# Mutating an antibody Fv against a Clostridium immunoglobulin-like domain protein

Target, an immunoglobulin-like domain-containing protein from Clostridium: MSNVPEKEAPVISGVKDVNLNINDKFNPLDGVSASDKTDGDLTSKIKVTGTVDTSKAGTYKLTYEVSNSKGVKTTKTCTVTVGTPAQNDTYDPSKVYNGGDKVVYNGKQYLCKWWVQGQAPGTTDAWQAL

Starting antibody Fv: VH: QVQLQQSRAELARPGASVKMSCKASGYIFPVGPIQWVKQRPGQALEWIGYIYIEFNEVKNNQKFKDKATLTADKSSSTAYMQLSSLTSDDSAVYYCARLQGPNIYWGQGTTLTVSS VL: DIVLTQSPAILSVTPGDSVSLSCRASQSVLLNLHWYQQRSHESPRLLITYATSRPSGIPSRFSGNGSGTDFTLNINSVETEDFGMYFCQQLSYSEFTFGGGTKLEIK

The two are predicted to dock like this:
């Protein structure tokens, strides 16, 4: 069979416009899922195209795409706006932090390298002084 | 979308050196450093060290400080690992990995075979 | 240096069994303990972060519990695709540390 039926397209949910401050952490797949009447959950098969440079103010476009096993494709787009710097996030010892998170601690800004909980900047290599 | 593409399998003789690569693409800075991990057949994962390309920072596991040299090319977002003075114990799959947010992304691995 | 000790080394089960895999840290890592699955000839796959959190795309039959030094990965109703190696891993300090692994194999 050389043709793919067009009637049963997968559904992409959770794609929305995003506003960021310069150097904010951004994961385009957070809160995004896909499903298909025939194939079920296709979330792990979503392809995202487009580039967001969070270090540079501007407007960026992301395109989300998923195909089912019959080759039927669904596409969604969103706009990511990188604007004025976020209010500094004070280090909170009760929070978990992940790679790319930023904090302020003792008047200095730090970048989180990897998973860390309860270990302040200066006490672990998980924090990179900025 | 984040991808770590590792260089092809290597075959080397004892005493030689090899240099393998890990090219990162599809990520948004800030991200974590590139981690290097060794796995011999049927054995556990061993941490070799990391290189933080954006900050030119290297840290090695002391076990590997004379075996592995970590370098990078910032313009191509590529990390390199050179293994020196090869022995049969260096035959393994070598992985690179990198955190972005709560997720860790793994390369496909580079197999090194050291044989006489 | 933190040592992660996994037990048992090998766990032989029939599909449909429920199992628990243990990881013990030589000193507290709080909740900063992560679990991986590795099938033959594949890269590691993250199953659980921060002792208990399941990343998107990981089946609900996988769960984790524990804190500090004693951690458990649970697999409720093992499926044939679950056979392989399981590793715990921590990063609370400067070093990326792995446990020795548990092999889950068909009985």
């Amino acid at each position: 069979m050389s043709n793919v039926p067009e009637k049963e397209a997968p559904v992409i949910s959770g794609v929305k416009d995003v506003n960021l401050n310069i150097n904010d952490k951004f994961n385009p797949l957070d809160g995004v899922s896909a499903s298909d009447k025939t194939d079920g959950d296709l979330t792990s098969k979503i392809k995202v195209t487009g580039t967001v440079d969070t270090s540079k103010a501007g407007t960026y476009k992301l395109t989300y795409e998923v195909s089912n096993s019959k080759g039927v494709k669904t596409t969604k787009t969103c706009t990511v706006t990188v604007g004025t710097p976020a209010q500094n996030d004070t280090y909170d010892p009760s929070k978990v932090y992940n790679g790319g998170d930023k904090v302020v601690y003792n008047g200095k800004q730090y970048l989180c390298k990897w998973w860390v909980q309860g270990q302040a900047p200066g006490t672990t290599d998980a924090w990179q002084a900025l | 979308q984040v991808q770590l593409q590792q260089s092809r399998a290597e075959l080397a003789r004892p005493g030689a050196s090899v240099k393998m690569s890990c090219k990162a693409s599809g990520y948004i800075f800030p991200v974590g450093p590139i981690q290097w991990v060794k796995q011999r057949p049927g054995q556990a994962l061993e941490w070799i060290g990391y290189i933080y390309i954006e900050f030119n920072e290297v840290k090695n596991n002391q076990k590997f400080k004379d075996k592995a040299t970590l370098t990078a090319d910032k313009s191509s977002s590529t990390a390199y690992m050179q293994l020196s003075s090869l022995t049969s114990d260096d035959s393994a799959v070598y992985y690179c990995a990198r955190l972005q947010g709560p997720n860790i992304y793994w390369g496909q691995g580079t197999t090194l075979t050291v044989s006489s | 240096d933190i040592v992660l000790t996994q037990s048992p080394a090998i766990l032989s089960v029939t599909p449909g069994d429920s199992v628990s895999l243990s990881c013990r840290a030589s000193q507290s890592v709080l909740l900063n303990l992560h679990w991986y699955q590795q099938r033959s000839h594949e890269s590691p796959r993250l199953l659980i972060t921060y002792a208990t959190s399941r990343p998107s795309g990981i089946p609900s039959r996988f769960s984790g519990n524990g804190s500090g030094t004693d951690f458990t990965l649970n697999i409720n109703s093992v499926e044939t695709e679950d056979f392989g190696m399981y590793f715990c891993q921590q990063l609370s300090y400067s070093e990326f540390t792995f446990g020795g692994g548990t092999k889950l194999e068909i009985k």

The site is mostly loop and centers on the target stretch K113, W114 and W115, with D125 nearby. Initially, heavy P33 rests on W114 and light Y50 on W115. Heavy Y52 lies against K113, heavy E57 and K59 form salt bridges with K113 and D125 respectively, and light S94 touches D125.

Antibody residues are marked heavy or light and numbered sequentially along each chain; unmarked residues belong to the target. All structures and outcomes here are model predictions, not experimental results.

## Light CDR3 and heavy CDR2

With light L91M, predicted binding is stronger than for the starting design. The leucine has no steady target contact, whereas the methionine's backbone hydrogen-bonds to W114. The pose shifts: heavy Y52 gains hydrogen bonds to the G100 and C112 backbones, while the salt bridge to D125 is lost. Since the new bond uses the main chain, methionine probably helps indirectly, by reseating the antibody. This design becomes the current lead.

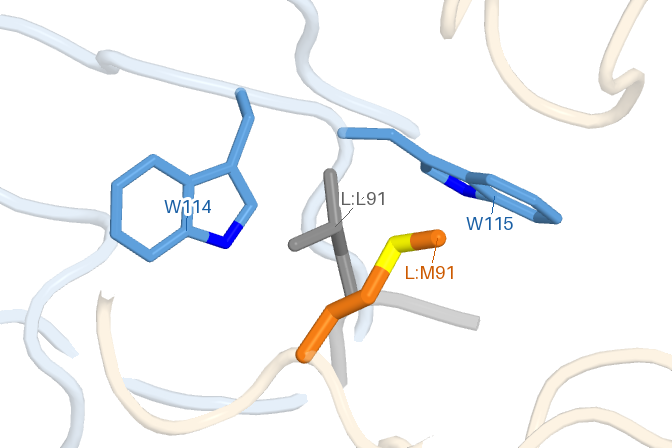
Light L91M beside W114 and W115, with the old side chain gray, the new one orange and target residues blue. Dashes in these pictures mark polar contacts in a single prediction; a bond that most other predictions lack is treated as absent in the text.

Heavy F55V is expected to be a weaker binder than the current lead. Phenylalanine covers G100 and L111; valine reaches L111 and Q128 instead and may be too short to fill this patch. Across the interface, light Y50 loses V116 and Q117. The mutation is dropped.

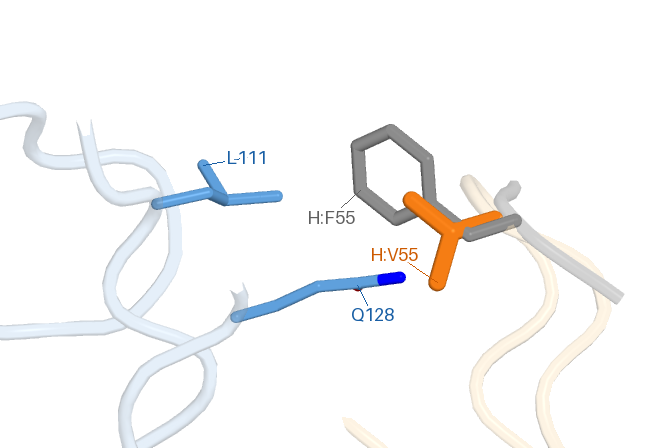
Heavy F55V near L111 and Q128, with the old binder overlaid on the new pose.

## The loops around W114 and W115

Heavy N103L with light L30M/Y50W leaves predicted affinity about the same. Tryptophan at light 50 covers W115, V116, Q117 and Q119 as tyrosine does, but loses the hydrogen bond to the Q117 backbone. Light M30 keeps Q119 and gives up T123, and heavy L103 makes no steady contact. New contacts, including heavy P102 against W115, may offset the losses. The current lead stays.

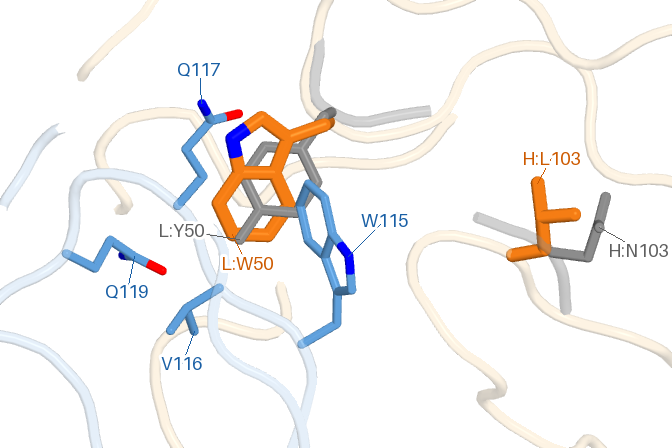
Light Y50W and heavy N103L with W115, V116, Q117 and Q119, the old binder overlaid on the new pose.

Heavy Y50S/Y52H with light F96I is disfavored by the calculation and is discarded. In the current lead, heavy Y50 and light F96 both press on W114, and heavy Y52 spans G99 to K113. The variant cannot be placed reliably, plausibly because shrinking three aromatic side chains removes too much complementary surface.

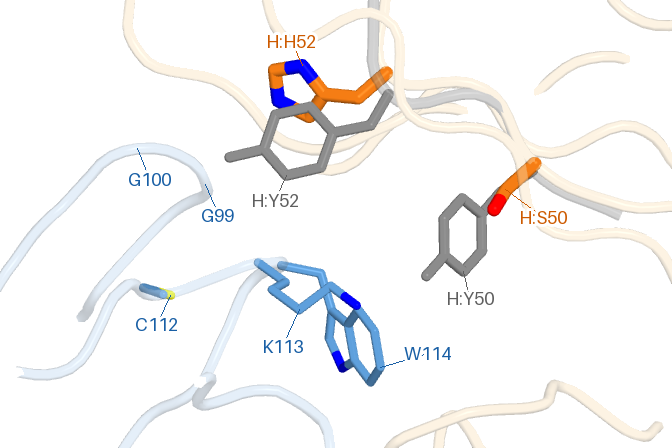
Heavy Y52H and Y50S near G99, G100, C112, K113 and W114, with the variant overlaid on the earlier pose.

For heavy L99V/P102R/N103D, all in CDR3, predicted affinity decreases. Valine no longer reaches W114 as leucine does, and aspartate makes no steady contact. Arginine lies against W115, which proline only grazes, but the pose shifts and heavy Y52 loses its bonds to G100 and C112. None of the three is kept.

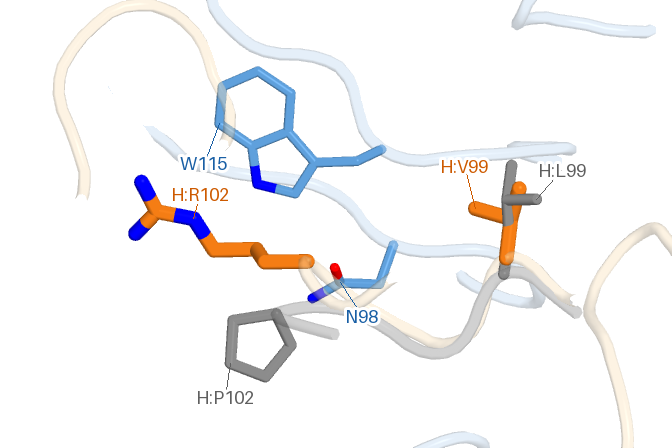
Heavy P102R and L99V near N98 and W115, with the old binder overlaid on the new pose.

## The flank from Q117 to D125

Heavy F55I/N103H with light S92Y comes out ahead in the prediction and becomes the current lead. Tyrosine at light 92 preserves serine's backbone bonds to T124 and D125. It gives up a hydrogen bond to Q119, but adds one to T123 and lays its ring across Q119, T123 and T124. Heavy I55 contacts K113 rather than G100 and L111, and heavy H103 only brushes W115. The tyrosine's broader coverage is a plausible cause, though it is not isolated.

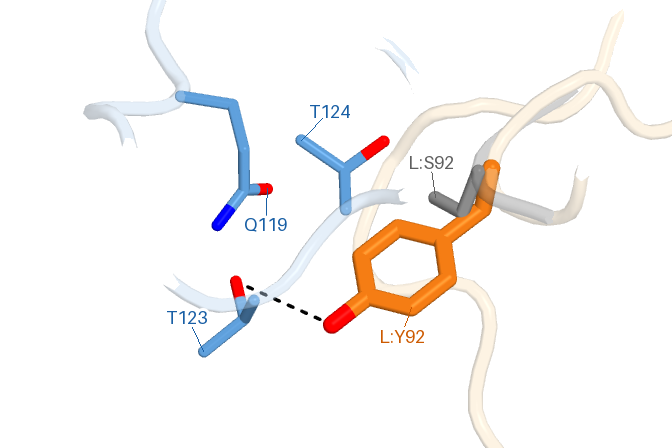
Light S92Y beside Q119, T123 and T124.

Predicted binding is much weaker with heavy Y52F/Q100E and light Y50L, so the current lead stands. Leucine at light 50 touches V96 and W115 but abandons V116 and Q117, suggesting that this stretch suits a broad ring. Heavy F52 keeps K113 but has no hydroxyl to bond to G100, and heavy E100 is peripheral. In the shifted pose, heavy P33 and L99 both leave W114.

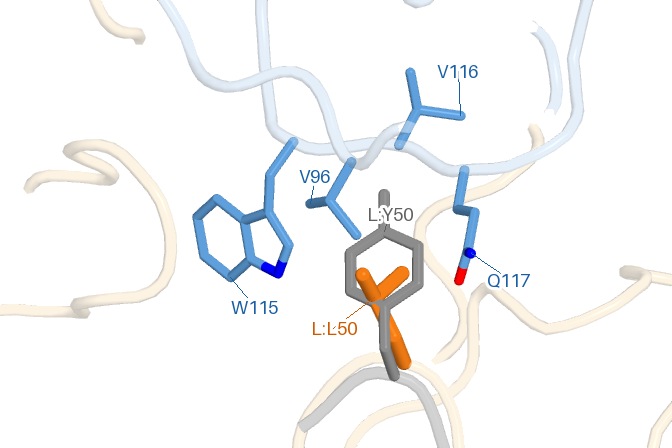
Light Y50L with V96, W115, V116 and Q117, the old binder overlaid on the new pose.

Heavy G101E with light Y50F/Y92F comes out behind in the prediction and is set aside. Light F50 retains its packing but loses the Q117 hydrogen bond, and light F92 keeps only Q119, releasing T123, T124 and D125. Heavy E101 trades glycine's backbone bond to N98 for packing on N98 and W115. Lost polar anchoring at all three positions may explain the decline.

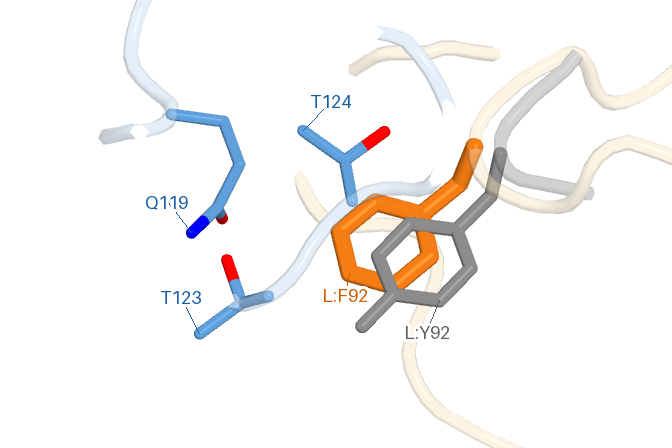
Light Y92F beside Q119, T123 and T124.

## Side chains facing the tryptophan pair

Heavy V31I/Y50L/L99F is expected to be a much weaker binder and is not retained. No dependable pose emerges. In the current lead, heavy V31 only skims G99 and G100, but heavy Y50 meets W114 and heavy L99 meets both tryptophans. Removing one ring and adding another may spoil the fit around them.

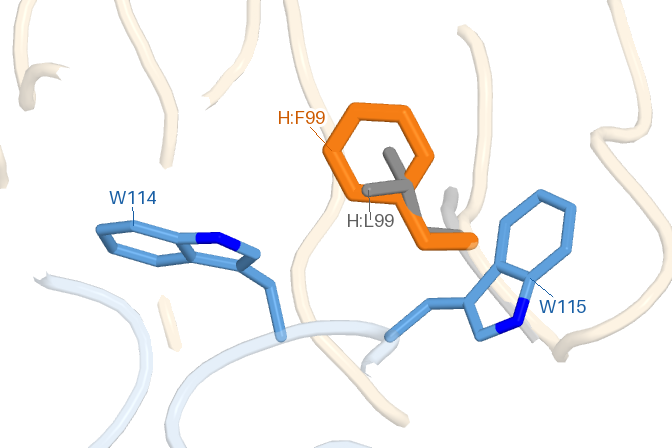
Heavy L99F beside W114 and W115.

With heavy Y50F/I104F and light T49N, predicted affinity falls sharply, and the current lead remains. Heavy Y50 contacts W114, while heavy I104 and the framework residue light T49 flank W115. The variant has no reliable pose, so crowding or added polarity beside W115 and loss of the tyrosine hydroxyl are only possible explanations.

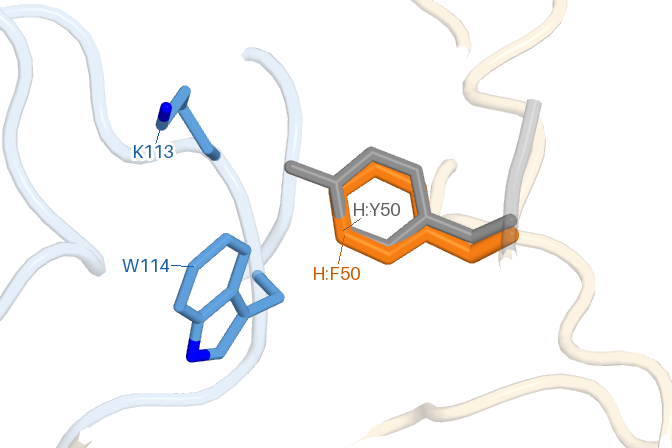
Heavy Y50F near K113 and W114, with the variant overlaid on the earlier pose.

The calculation strongly disfavors heavy Q100W with light T49D/Y92L, and the design is dropped. Heavy W100 finds no steady contact, and neighboring heavy G101 loses its bond to N98. Light D49 still touches W115, but puts a negative charge against the indole, probably at a desolvation cost. Light L92 keeps the backbone bonds to T124 and D125 while losing Q119 and T123.

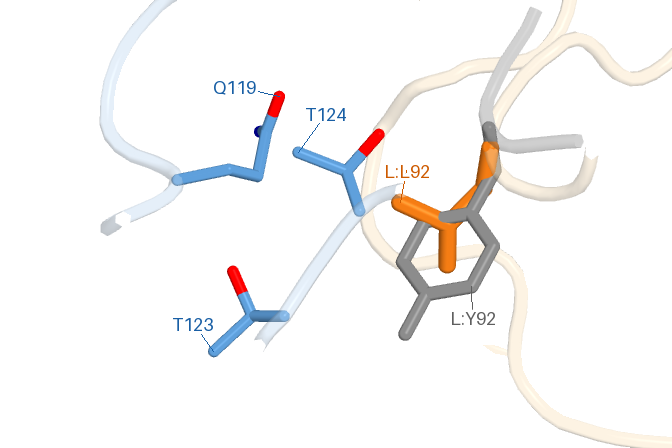
Light Y92L beside Q119, T123 and T124.

## The rim near N98, G99 and Q119

Heavy Y52F/Q100E with light N32S is favored by the calculation and becomes the current lead. Light S32 hydrogen-bonds to Q119, whereas asparagine only grazes W115. Heavy F52 exchanges its bond to G100 for packing on G99 and G100, whose lack of side chains lets a ring approach closely. Heavy E100 remains marginal. The pose shifts, loosening heavy L99 from the tryptophans and breaking the bond from light Y50 to Q117.

The same heavy pair fares much worse alongside light Y50L, so the difference lies in keeping light Y50, adding light S32, or both.

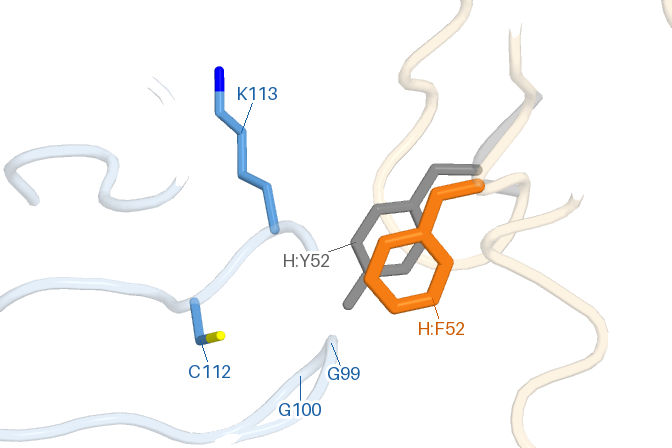
Heavy Y52F with G99, G100, C112 and K113, the old binder overlaid on the new pose.

Heavy F29L/P30S/L99Y comes out far behind in the prediction and is discarded. Heavy 29 and 30 have little or no target contact before or after. Tyrosine at heavy 99 engages more than leucine does, packing on both tryptophans and hydrogen-bonding to N98 and the W115 backbone. However, the pose shifts, pulling heavy F52 off G99 and G100 and heavy I55 off L111. The larger ring or a reshaped CDR1 may be responsible.

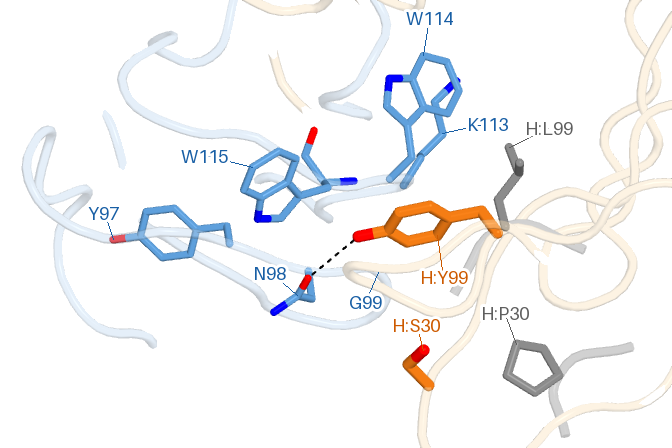
Heavy L99Y and P30S near N98, G99, W114 and W115, with the old binder overlaid on the new pose.

For light S32P/S53T/Y92N, predicted binding is far weaker, with no trustworthy pose. Proline cannot supply the serine hydroxyl for Q119, and asparagine lacks the ring that covers T123 and T124; light S53 only skirts Q117. Losing two holds on the same flank probably matters most. The current lead is unchanged.

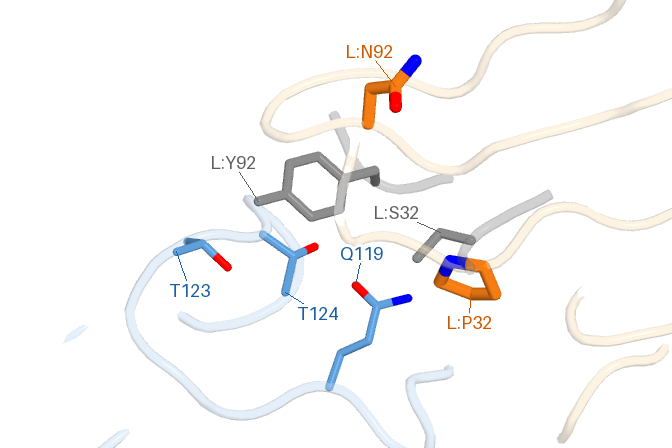
Light Y92N and S32P near Q119, T123 and T124, with the variant overlaid on the earlier pose.

Predicted affinity decreases greatly with heavy P33I/G101Q/P102S, and these mutations are dropped. Heavy I33 still meets W114 and heavy S102 settles on W115, but heavy Q101 loses glycine's backbone bond to N98. The pose shifts, again detaching heavy F52 from the glycines and heavy I55 from L111. Replacing two prolines and a glycine may alter the loop shapes.

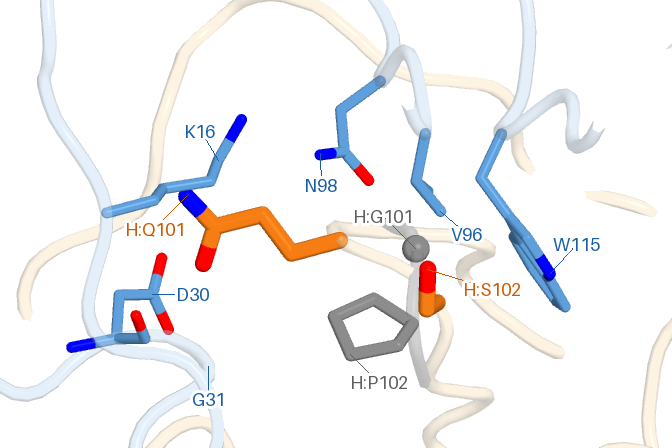
Heavy G101Q and P102S near V96, N98 and W115, with the old binder overlaid on the new pose.

## The resulting interface

The best design carries heavy Y52F/F55I/Q100E/N103H and light N32S/L91M/S92Y. Its predicted binding is much stronger than the start's, and its interface is modelled with moderate confidence.

Final design: VH: QVQLQQSRAELARPGASVKMSCKASGYIFPVGPIQWVKQRPGQALEWIGYIFIEINEVKNNQKFKDKATLTADKSSSTAYMQLSSLTSDDSAVYYCARLEGPHIYWGQGTTLTVSS VL: DIVLTQSPAILSVTPGDSVSLSCRASQSVLLSLHWYQQRSHESPRLLITYATSRPSGIPSRFSGNGSGTDFTLNINSVETEDFGMYFCQQMYYSEFTFGGGTKLEIK

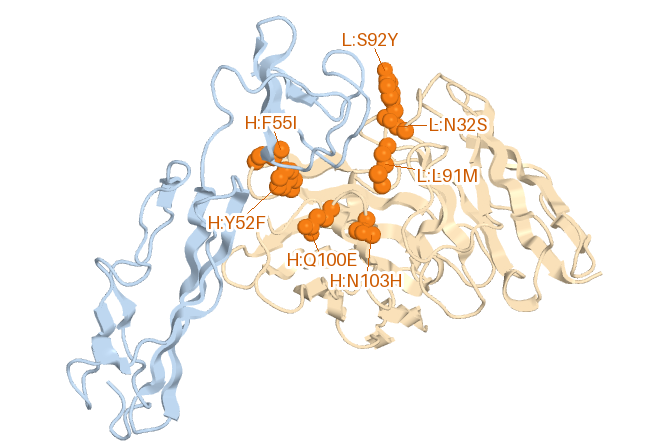
The final complex, with the target pale blue, the binder pale orange and side chains that differ from the start as orange spheres.

The predictions favor a close, largely aromatic and hydrophobic enclosure of the two tryptophans. Heavy P33, heavy Y50 and light F96 surround W114, with a backbone bond from light M91, the only beneficial mutation tested alone. Heavy I104 and light H34, T49 and Y50 surround W115, and a broad ring at light 50 extends coverage to V116 and Q117.

On one flank, they favor an aromatic ring at heavy 52 over G99 and G100, isoleucine at heavy 55 against L111 and K113, an acid at heavy 57 for K113, and glycine at heavy 101 bonding to N98. On the other, they favor serine at light 32 for Q119 and tyrosine at light 92, offering both ring and hydroxyl to the T123 and T124 patch.

Changes to avoid, judged mostly from combined mutations, include replacing heavy Y50 or light Y92, shrinking light 50 to leucine, placing rings at heavy 99 or 104, putting an acid at light 49, and replacing the heavy-loop prolines and G101 of the heavy chain. Extra contacts at one position do not assure stronger predicted binding when the rest of the interface moves to accommodate them.